Nanobody variants against the restriction enzyme HgiCI

A glutamate on a helix of the type II restriction enzyme HgiCI stands out at this site: the starting nanobody surrounds it with hydrogen bonds from two serines and a threonine. Every structure here is predicted, and every verdict on binding is computed from those structures rather than measured.

Target sequence: MNYQRSFEDLEFNAIKWWPQELSATVAEASVLPILISSQDLFISILKLSGTHPEQIFDVINAAQISANLFLKHLVVLADYGGEMIKRLGKEFQEIFPRMDSTLEYYMNYTFKGEQYTYIFKKLPIKGLDNSKLAIDGKAIIEIKPLSDLYRDMIMILLYGSTTEQFNLAGLEKCEIGTILGKNEIIYTYITQKYLYVSRITNGANTNSLGQIAQTYVCDILSKYLPNDYSVTRNGKILLSDLNSQDSTKTSFDILVEFADKKVGIEVSFQVTTNSTIERKAGQARDRQNRMHAHYYWIAYVIDGAGNFERSGAVRAICRYSDCTVAYSESEIAVLAAFIQEKFNA

Starting nanobody: QVQLVESGGALVQPGGSLRLSCAASGFTFSSYYMRWYRQAPGKEREWVAAISSNGTSYNYEDSVKGRFTISRDDARNTVYLQMNSLKPEDTAVYYCAAERTTFFLDSGEITYYDHWGQGTQVTVSS

This is the structural model for those sequences.
């Protein structure tokens, strides 16, 4: 078994996004897993929608993606949050001109260098918000058809940056229409935007998602390890020297014990890049030395697209780890094999 | 069979109005972008106006903006061009065209279809 992973080996075995088994649980805490699982379909829709300014609606219908989920993709990518949607609704009649003959509101926009006029069919409406669009929380899983309201909103989020009113109500952010059909840049643009925007959208839920990920690792370890092994979350070990009066315990995200043998496990799953993995990397050498001084072992479960953006930190962890694995069930099974090997030796 | 039949072309005095019609058959009209083109004697065919399949987006060539209005009636499978404030330089054969792009999600393949009418003559002369 290869327990001492290089950065390249670890990344090759990484899932980078949420495990399938967590998708439903994370959907209750965050919309990001639903967006990630539908990302390839969303990208395909953008690639096929470059021939006419409204072609995208035919593609959305053929793809059978719900209109609210498609709109949420645009809202997240544009960073056009609920406060901007409320502002758009309140200011709609001041932003968009009205036709003298029909009293319908319209938007002059640009597609592939040519100016067009779009006639709004449903907007303005009273009290426009995320709730009416069914794009928050559990409402995102409701299947909404491509109504006139969703068509109007999608047109704004695609082309708002190309209108004369681009400086109002955050419309400068509404730029996705400019990349329709540009296959060479769509995938990179969308995946990079998801990395940045997920820091904004998931910040409030980061601790909850971390606990969900720890529970997942514990559940898989318990499945593969003997019943007489103890697997606990947030376990603590007293790592004192012979002459120390210090009773302070050292915490691990997961602790596996059998008799007087222990493996401390650190867990990090970050879809966005942040400094959390840097802190674990800075501690890795010292924590390994302290565990080895007691004839204990230390392991890491490291995954998430954001963590792999921090290659220096992940390389340091791999260097100062007795076993480093990613989050797939097959990878956690390798960790379980490492633990059994050390406990039976 | 696909057919596009233009009508309404006539001789008219400067400042006058005409309404062109284009009746479509043999295809699903509501799935097509509809366009008007014109070709003056000795000139290349030029685009005049377009309307999206749902009727919600449209655009015009600069010289006809404010004078021409494109519309569609999906119940009658017909696209219209209302031409007001006509000028001698509007003299041309006017063509109706229907355009559709189809696609296959699995392969990413895109197929383009267009259909053209035979044209109707508009003459603006004093």
């Amino acid at each position: 078994m290869n327990y001492q992973r290089s950065f390249e080996d670890l990344e090759f075995n990484a899932i980078k996004w949420w495990p399938q088994e967590l998708s439903a649980t994370v959907a209750e805490a965050s919309v990001l897993p639903i967006l990630i699982s539908s990302q390839d379909l969303f990208i395909s829709i953008l690639k096929l929608s470059g021939t006419h300014p409204e072609q995208i609606f035919d593609v959305i219908n053929a793809a059978q993606i719900s209109a609210n989920l498609f709109l949420k993709h645009l809202v997240v990518l544009a960073d056009y949050g609920g406060e901007m949607i409320k502002r758009l609704g309140k200011e709609f009649q001041e932003i968009f001109p009205r036709m003298d003959s029909t009293l319908e509101y319209y938007m002059n926009y640009t597609f592939k260098g040519e100016q067009y006029t779009y006639i709004f069919k449903k907007l303005p409406i009273k009290g426009l918000d995320n709730s009416k669009l069914a794009i928050d929380g559990k409402a995102i899983i409701e299947i909404k058809p491509l109504s006139d309201l969703y068509r109007d909103m999608i047109m704004i989020l695609l082309y708002g940056s190309t209108t004369e009113q681009f400086n109002l109500a955050g419309l400068e952010k509404c730029e996705i229409g400019t990349i329709l059909g540009k296959n060479e840049i769509i995938y990179t643009y969308i995946t990079q935007k998801y990395l940045y925007v997920s820091r904004i959208t998931n910040g409030a839920n980061t601790n909850s998602l971390g606990q969900i990920a720890q529970t997942y690792v514990c559940d898989i370890l318990s499945k593969y390890l003997p019943n007489d092994y103890s697997v606990t979350r947030n376990g603590k070990i007293l790592l004192s020297d012979l002459n120390s009066q210090d009773s302070t315990k050292t915490s691990f995200d997961i602790l596996v014990e059998f008799a007087d043998k222990k493996v401390g496990i650190e867990v990090s799953f970050q879809v966005t890049t942040n400094s959390t993995i840097e802190r674990k990397a800075g501690q890795a050498r010292d924590r390994q030395n302290r565990m080895h001084a007691h004839y204990y072992w230390i392991a890491y479960v490291i995954d998430g697209a954001g963590n792999f953006e921090r290659s220096g930190a992940v390389r340091a962890i791999c260097r100062y780890s007795d076993c480093t694995v990613a989050y797939s069930e097959s990878e956690i099974a390798v960790l379980a094999a490492f633990i059994q090997e050390k406990f039976n030796a | 069979q696909v057919q596009l039949v233009e009508s309404g072309g006539a001789l008219v005095q400067p400042g006058g109005s005409l309404r062109l019609s284009c009746a479509a058959s043999g295809f699903t009209f509501s799935s097509y972008y509809m366009r008007w083109y014109r070709q003056a004697p000795g000139k290349e065919r030029e685009w005049v106006a377009a309307i999206s399949s749902n009727g919600t987006s449209y655009n015009y060539e600069d010289s006809v903006k404010g004078r021409f209005t494109i519309s569609r009636d999906d119940a009658r499978n017909t696209v219209y061009l209302q031409m007001n404030s006509l000028k001698p330089e509007d003299t041309a054969v006017y063509y109706c065209a229907a355009e559709r792009t189809t696609f296959f999600l699995d392969s990413g393949e895109i197929t383009y279809y267009d259909h053209w009418g035979q044209g109707t003559q508009v003459t603006v002369s004093s």

Numbering runs sequentially along each chain, without an antibody scheme. The glutamate is target Glu54, held by the binder's CDR2 loop, which also pairs with a target strand at Thr117 and Ile119. CDR1 meets target His52, while CDR3 covers a helical patch around target Leu48.

Trial 1. Q: Binder Tyr33, in CDR1, rests against target His52 and hydrogen-bonds to the backbone of Glu54. What does Y33L do?

A: The modelled interaction gets much weaker, and the nanobody has no reliable placement. Leucine has neither the ring nor the hydroxyl, so it probably cannot replace either contact.

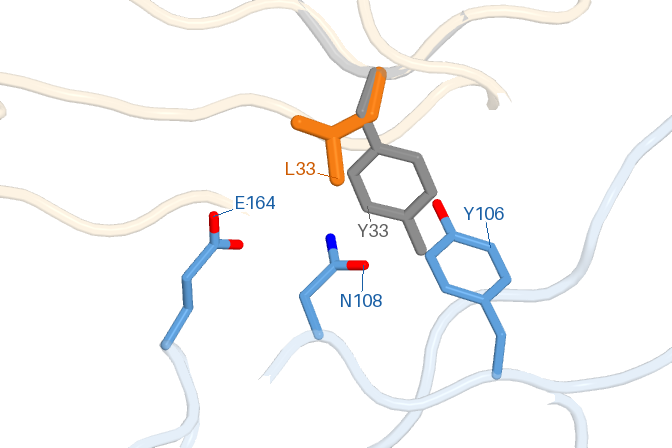
Y33L is shown near target Tyr106, Asn108 and Glu164, with the old binder laid onto the new pose, the old side chain gray, the new one orange and target residues blue. In every panel, a dashed line is a polar contact in that particular model; the description keeps to bonds found in a majority of the models.

Trial 2. Q: Y33T replaces the same tyrosine, while F104Y alters a CDR3 residue with no steady target contact. How does the pair compare with the start?

A: Predicted affinity is far lower, and no dependable pose emerges. Losing the ring at position 33 would fit trial 1, although the two mutations are not separated.

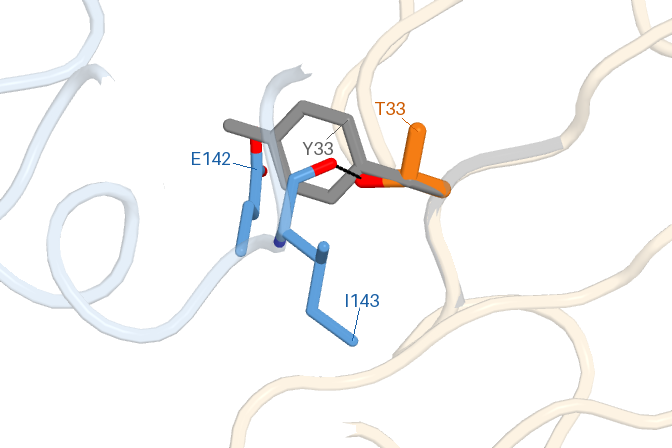
Y33T is shown with target Glu142 and Ile143, the old binder overlaid on the new pose.

Trial 3. Q: In CDR2, Thr56 hydrogen-bonds to target Glu54, touches Tyr118 and Lys121, and pairs backbones with Ile119. Binder Tyr58 lies over target Thr117 and Ile119, pairing backbones with the former. What follows from T56S with Y58I?

A: A large predicted loss follows, with the placement uncertain. Removing a methyl group and a ring may strip away packing that supports the strand pairing, but either mutation could be responsible.

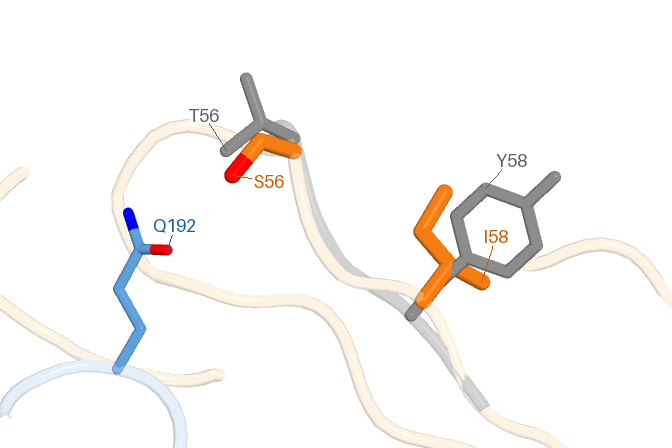
T56S and Y58I are shown with target Gln192, the old binder overlaid on the new pose.

Trial 4. Q: Y33W enlarges the ring beside target His52, and T101W replaces a CDR3 threonine touching target Thr51 and Gln55. How do two tryptophans fare?

A: The modelled interaction gets much stronger, and both are carried forward in the best design so far. Trp33 hydrogen-bonds to target His52 and lies against His52, Pro53 and Tyr116. Trp101 meets target Thr51 and His52, and binder Ile110 now reaches Thr51 too. The broad rings plausibly enclose this target loop more fully, though neither can be credited alone.

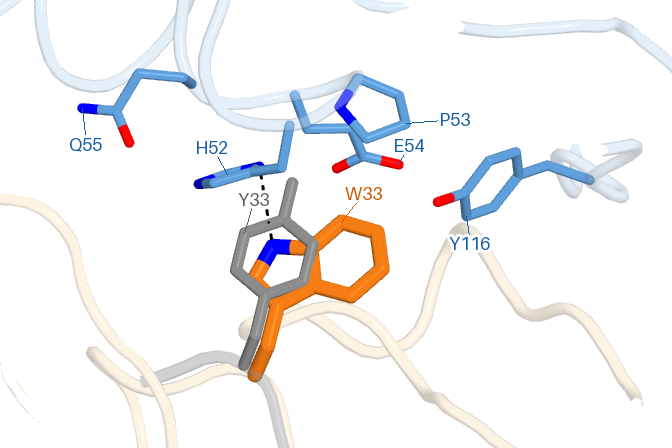
Y33W is shown with target His52, Pro53, Glu54, Gln55 and Tyr116.

Trial 5. Q: Leu105, in CDR3, sits against target Leu48, Ala62 and Ala63. What is the effect of L105R?

A: The predicted effect is strongly negative, leaving no trustworthy pose. These nonpolar side chains probably offer nothing to compensate for burying arginine's charge.

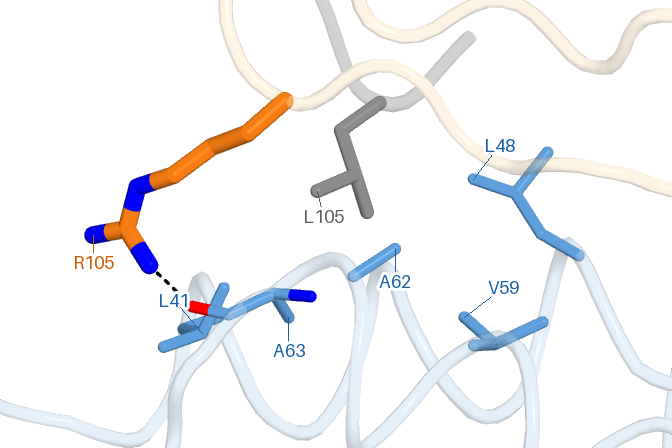
L105R is shown with target Leu41, Leu48, Val59, Ala62 and Ala63.

Trial 6. Q: Binder Trp33 spans target His52, Pro53 and Tyr116. What happens with W33I?

A: Predicted affinity is much lower, and the complex is no longer modelled with confidence. Together with Y33L, this suggests that hydrophobicity alone is insufficient here, and that an aromatic ring with a hydrogen-bonding group matters.

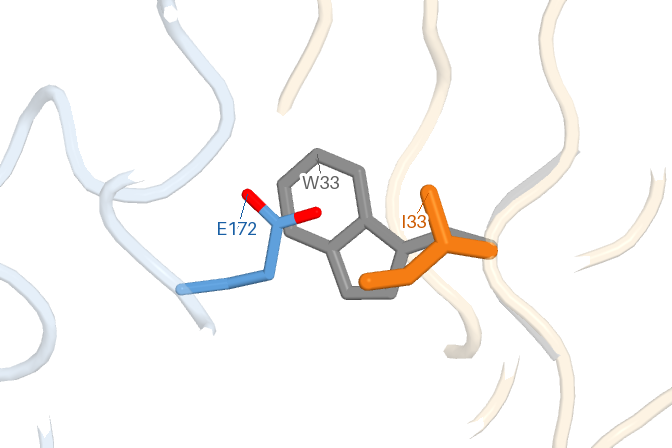
W33I is shown with target Glu172, the old binder overlaid on the new pose.

Trial 7. Q: T56N changes the threonine contacting target Glu54, Tyr118, Ile119 and Lys121, while W101T restores the starting residue in place of the ring on Thr51 and His52. What results?

A: The result is a large predicted loss, without a reliable pose. Asparagine may fit beside the strand less well than branched threonine, and removing Trp101 may uncover the target loop. Their shares cannot be told apart.

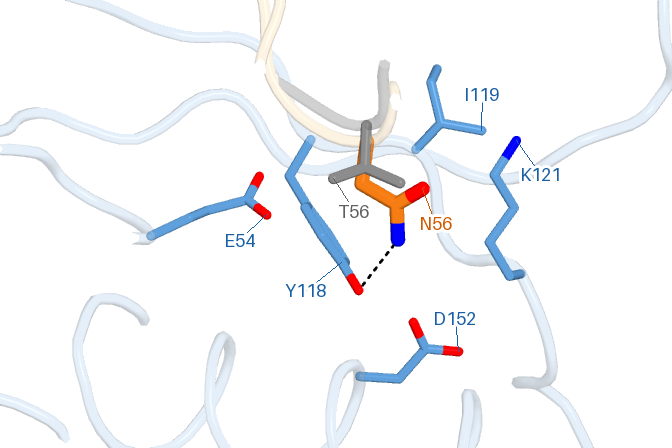
T56N is shown with target Glu54, Tyr118, Ile119, Lys121 and Asp152.

Trial 8. Q: Asn59, in CDR2, leans on target Tyr116. What does N59V bring?

A: It brings a predicted gain and joins the best design so far. Val59 keeps the Tyr116 contact, and binder framework residue Trp47 now touches target Glu114. A compact nonpolar side chain probably suits the tyrosine ring better than an amide does.

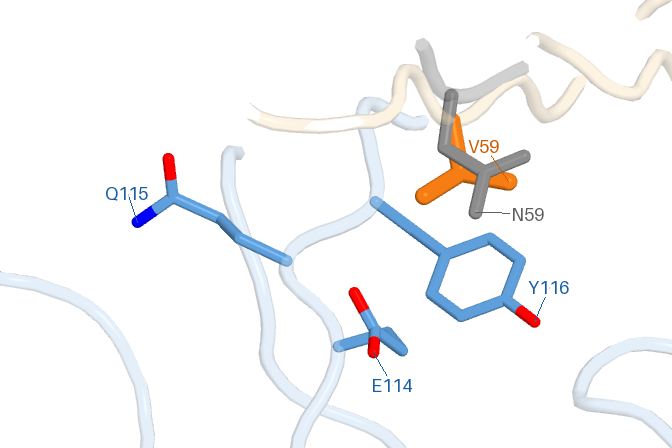
N59V is shown with target Glu114, Gln115 and Tyr116.

Trial 9. Q: Binder Asn54, in CDR2, only grazes target Glu54 and Arg151. How does N54I compare?

A: Predicted affinity is about the same, so asparagine stays. Ile54 rests against target Arg151, and binder Ser52 regains a hydrogen bond to Glu54 that had lapsed since the start. However, binder Trp47, Ser57 and Leu105 lose their packing against target Glu114, Glu54 and Ala62, respectively. These changes may cancel.

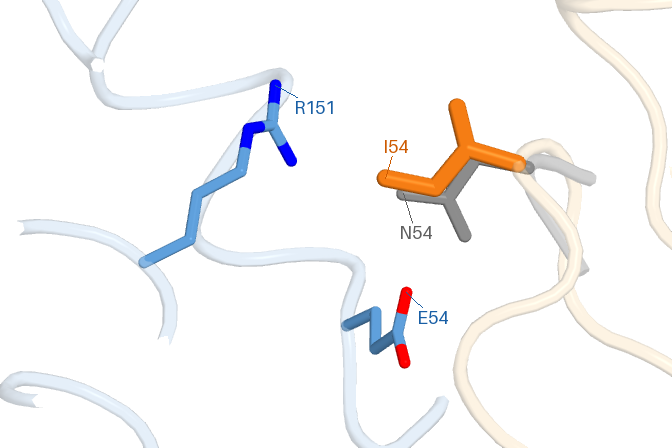
N54I is shown with target Glu54 and Arg151.

Trial 10. Q: N54G removes that same lightly engaged side chain. What is the effect?

A: The predicted effect is roughly neutral, and the mutation is not kept. Gly54 makes no lasting target contact, and binder Ser57 loses its packing against target Glu54. The asparagine apparently contributes little.

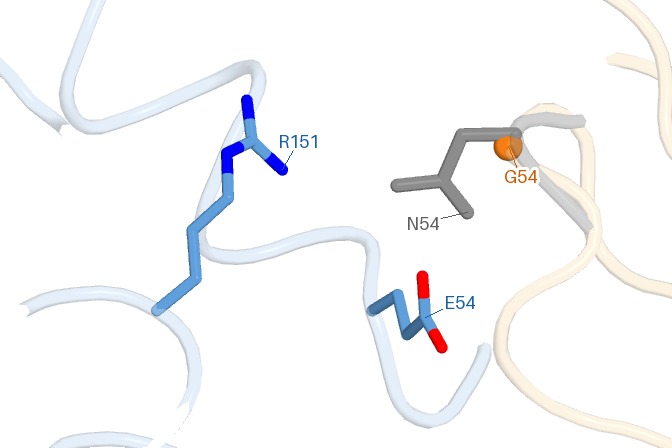
N54G is shown with target Glu54 and Arg151.

Trial 11. Q: Ser57, in CDR2, nestles against target Glu54, hydrogen-bonding to it through backbone and side chain, and also bonds to Tyr109. What does S57M do?

A: The modelled interaction gets far weaker, with no convincing placement. Methionine cannot reproduce the hydroxyl's bonds and is probably too long for the space.

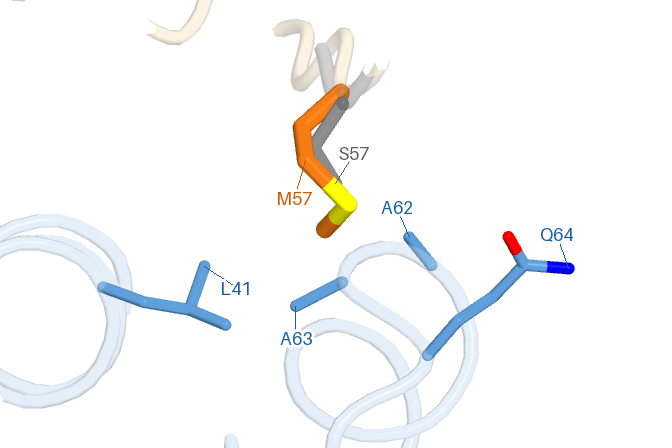
S57M is shown with target Leu41, Ala62, Ala63 and Gln64, the old binder overlaid on the new pose.

Trial 12. Q: Binder Asn54 still brushes target Glu54 and Arg151. What comes of N54S?

A: Predicted affinity is higher, making this the best design so far. Ser54 hydrogen-bonds to target Glu54, and the bond from binder Ser52 returns. A short hydroxyl side chain seems well placed to reach the carboxylate, which asparagine hardly engages and to which isoleucine and glycine offer no side-chain donor.

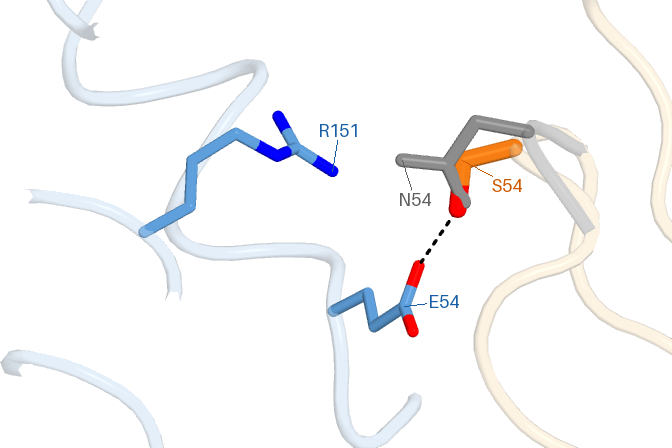
N54S is shown with target Glu54 and Arg151.

Trial 13. Q: W33Q replaces the ring on target His52, Pro53 and Tyr116, and L105T shortens the side chain on Leu48, Ala62 and Ala63. How does the pair fare?

A: The predicted loss is large, and the pose becomes uncertain. Both mutations put smaller, more polar residues at packing positions. Earlier trials suggest that both positions are sensitive, so either could account for this.

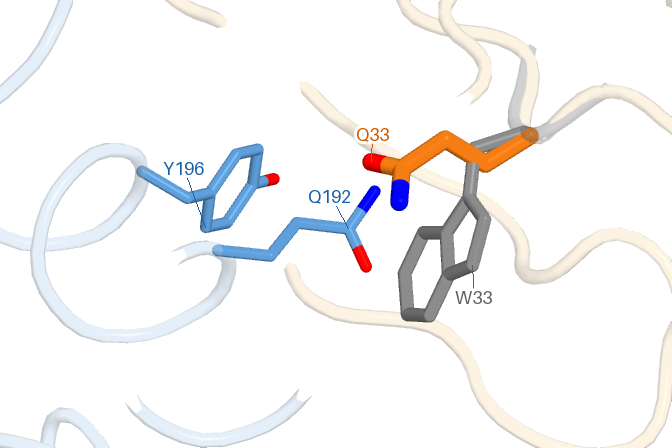
W33Q is shown with target Gln192 and Tyr196, the old binder overlaid on the new pose.

Trial 14. Q: Ser52, in CDR2, hydrogen-bonds to target Glu54. What happens with S52L?

A: The predicted effect is strongly negative, and no dependable complex emerges. Leucine removes a hydrogen-bond donor and probably crowds the other residues around the glutamate.

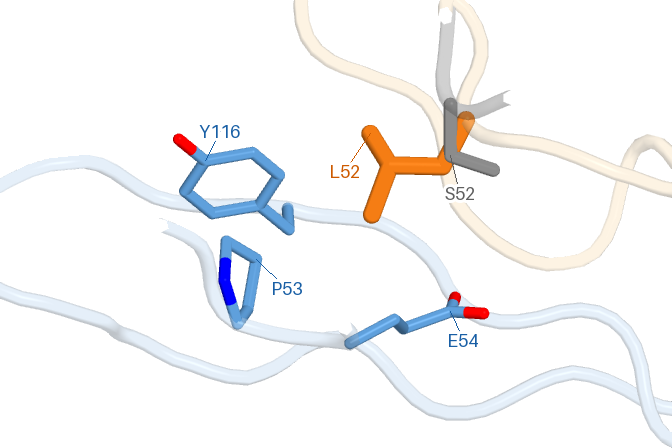
S52L is shown with target Pro53, Glu54 and Tyr116.

The best design overall comes from trial 12 and carries Y33W, N54S, N59V and T101W. Its interface is confidently modelled, and its predicted affinity is far higher than that of the start.

Final sequence: QVQLVESGGALVQPGGSLRLSCAASGFTFSSYWMRWYRQAPGKEREWVAAISSSGTSYVYEDSVKGRFTISRDDARNTVYLQMNSLKPEDTAVYYCAAERWTFFLDSGEITYYDHWGQGTQVTVSS

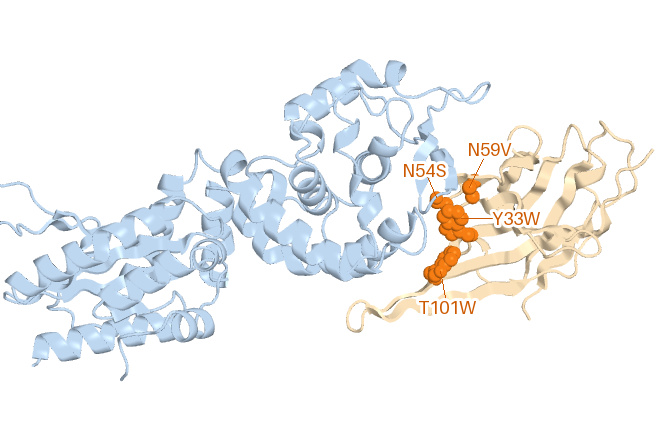
The whole final complex is shown with the target pale blue, the binder pale orange and the side chains that differ from the start as orange spheres.

The predictions favor a binder that surrounds target Glu54 with small hydroxyl side chains: Ser52, Ser54, Thr56 and Ser57. Alongside, binder Thr56 and Tyr58 pair with the target strand, and nonpolar Val59 suits target Tyr116. The target's His52 loop appears to want an aromatic, hydrogen-bonding residue at binder position 33, with Trp33 plus Trp101 the best combination tried. Binder Phe103, Leu105 and Ile110 give the patch around target Leu48 a hydrophobic cover, although only Leu105 is varied here. The predictions argue against a nonaromatic residue at 33, bulky nonpolar side chains at 52 or 57, and a positive charge at 105. They also disfavor replacing Thr56, though that evidence comes only from paired mutations.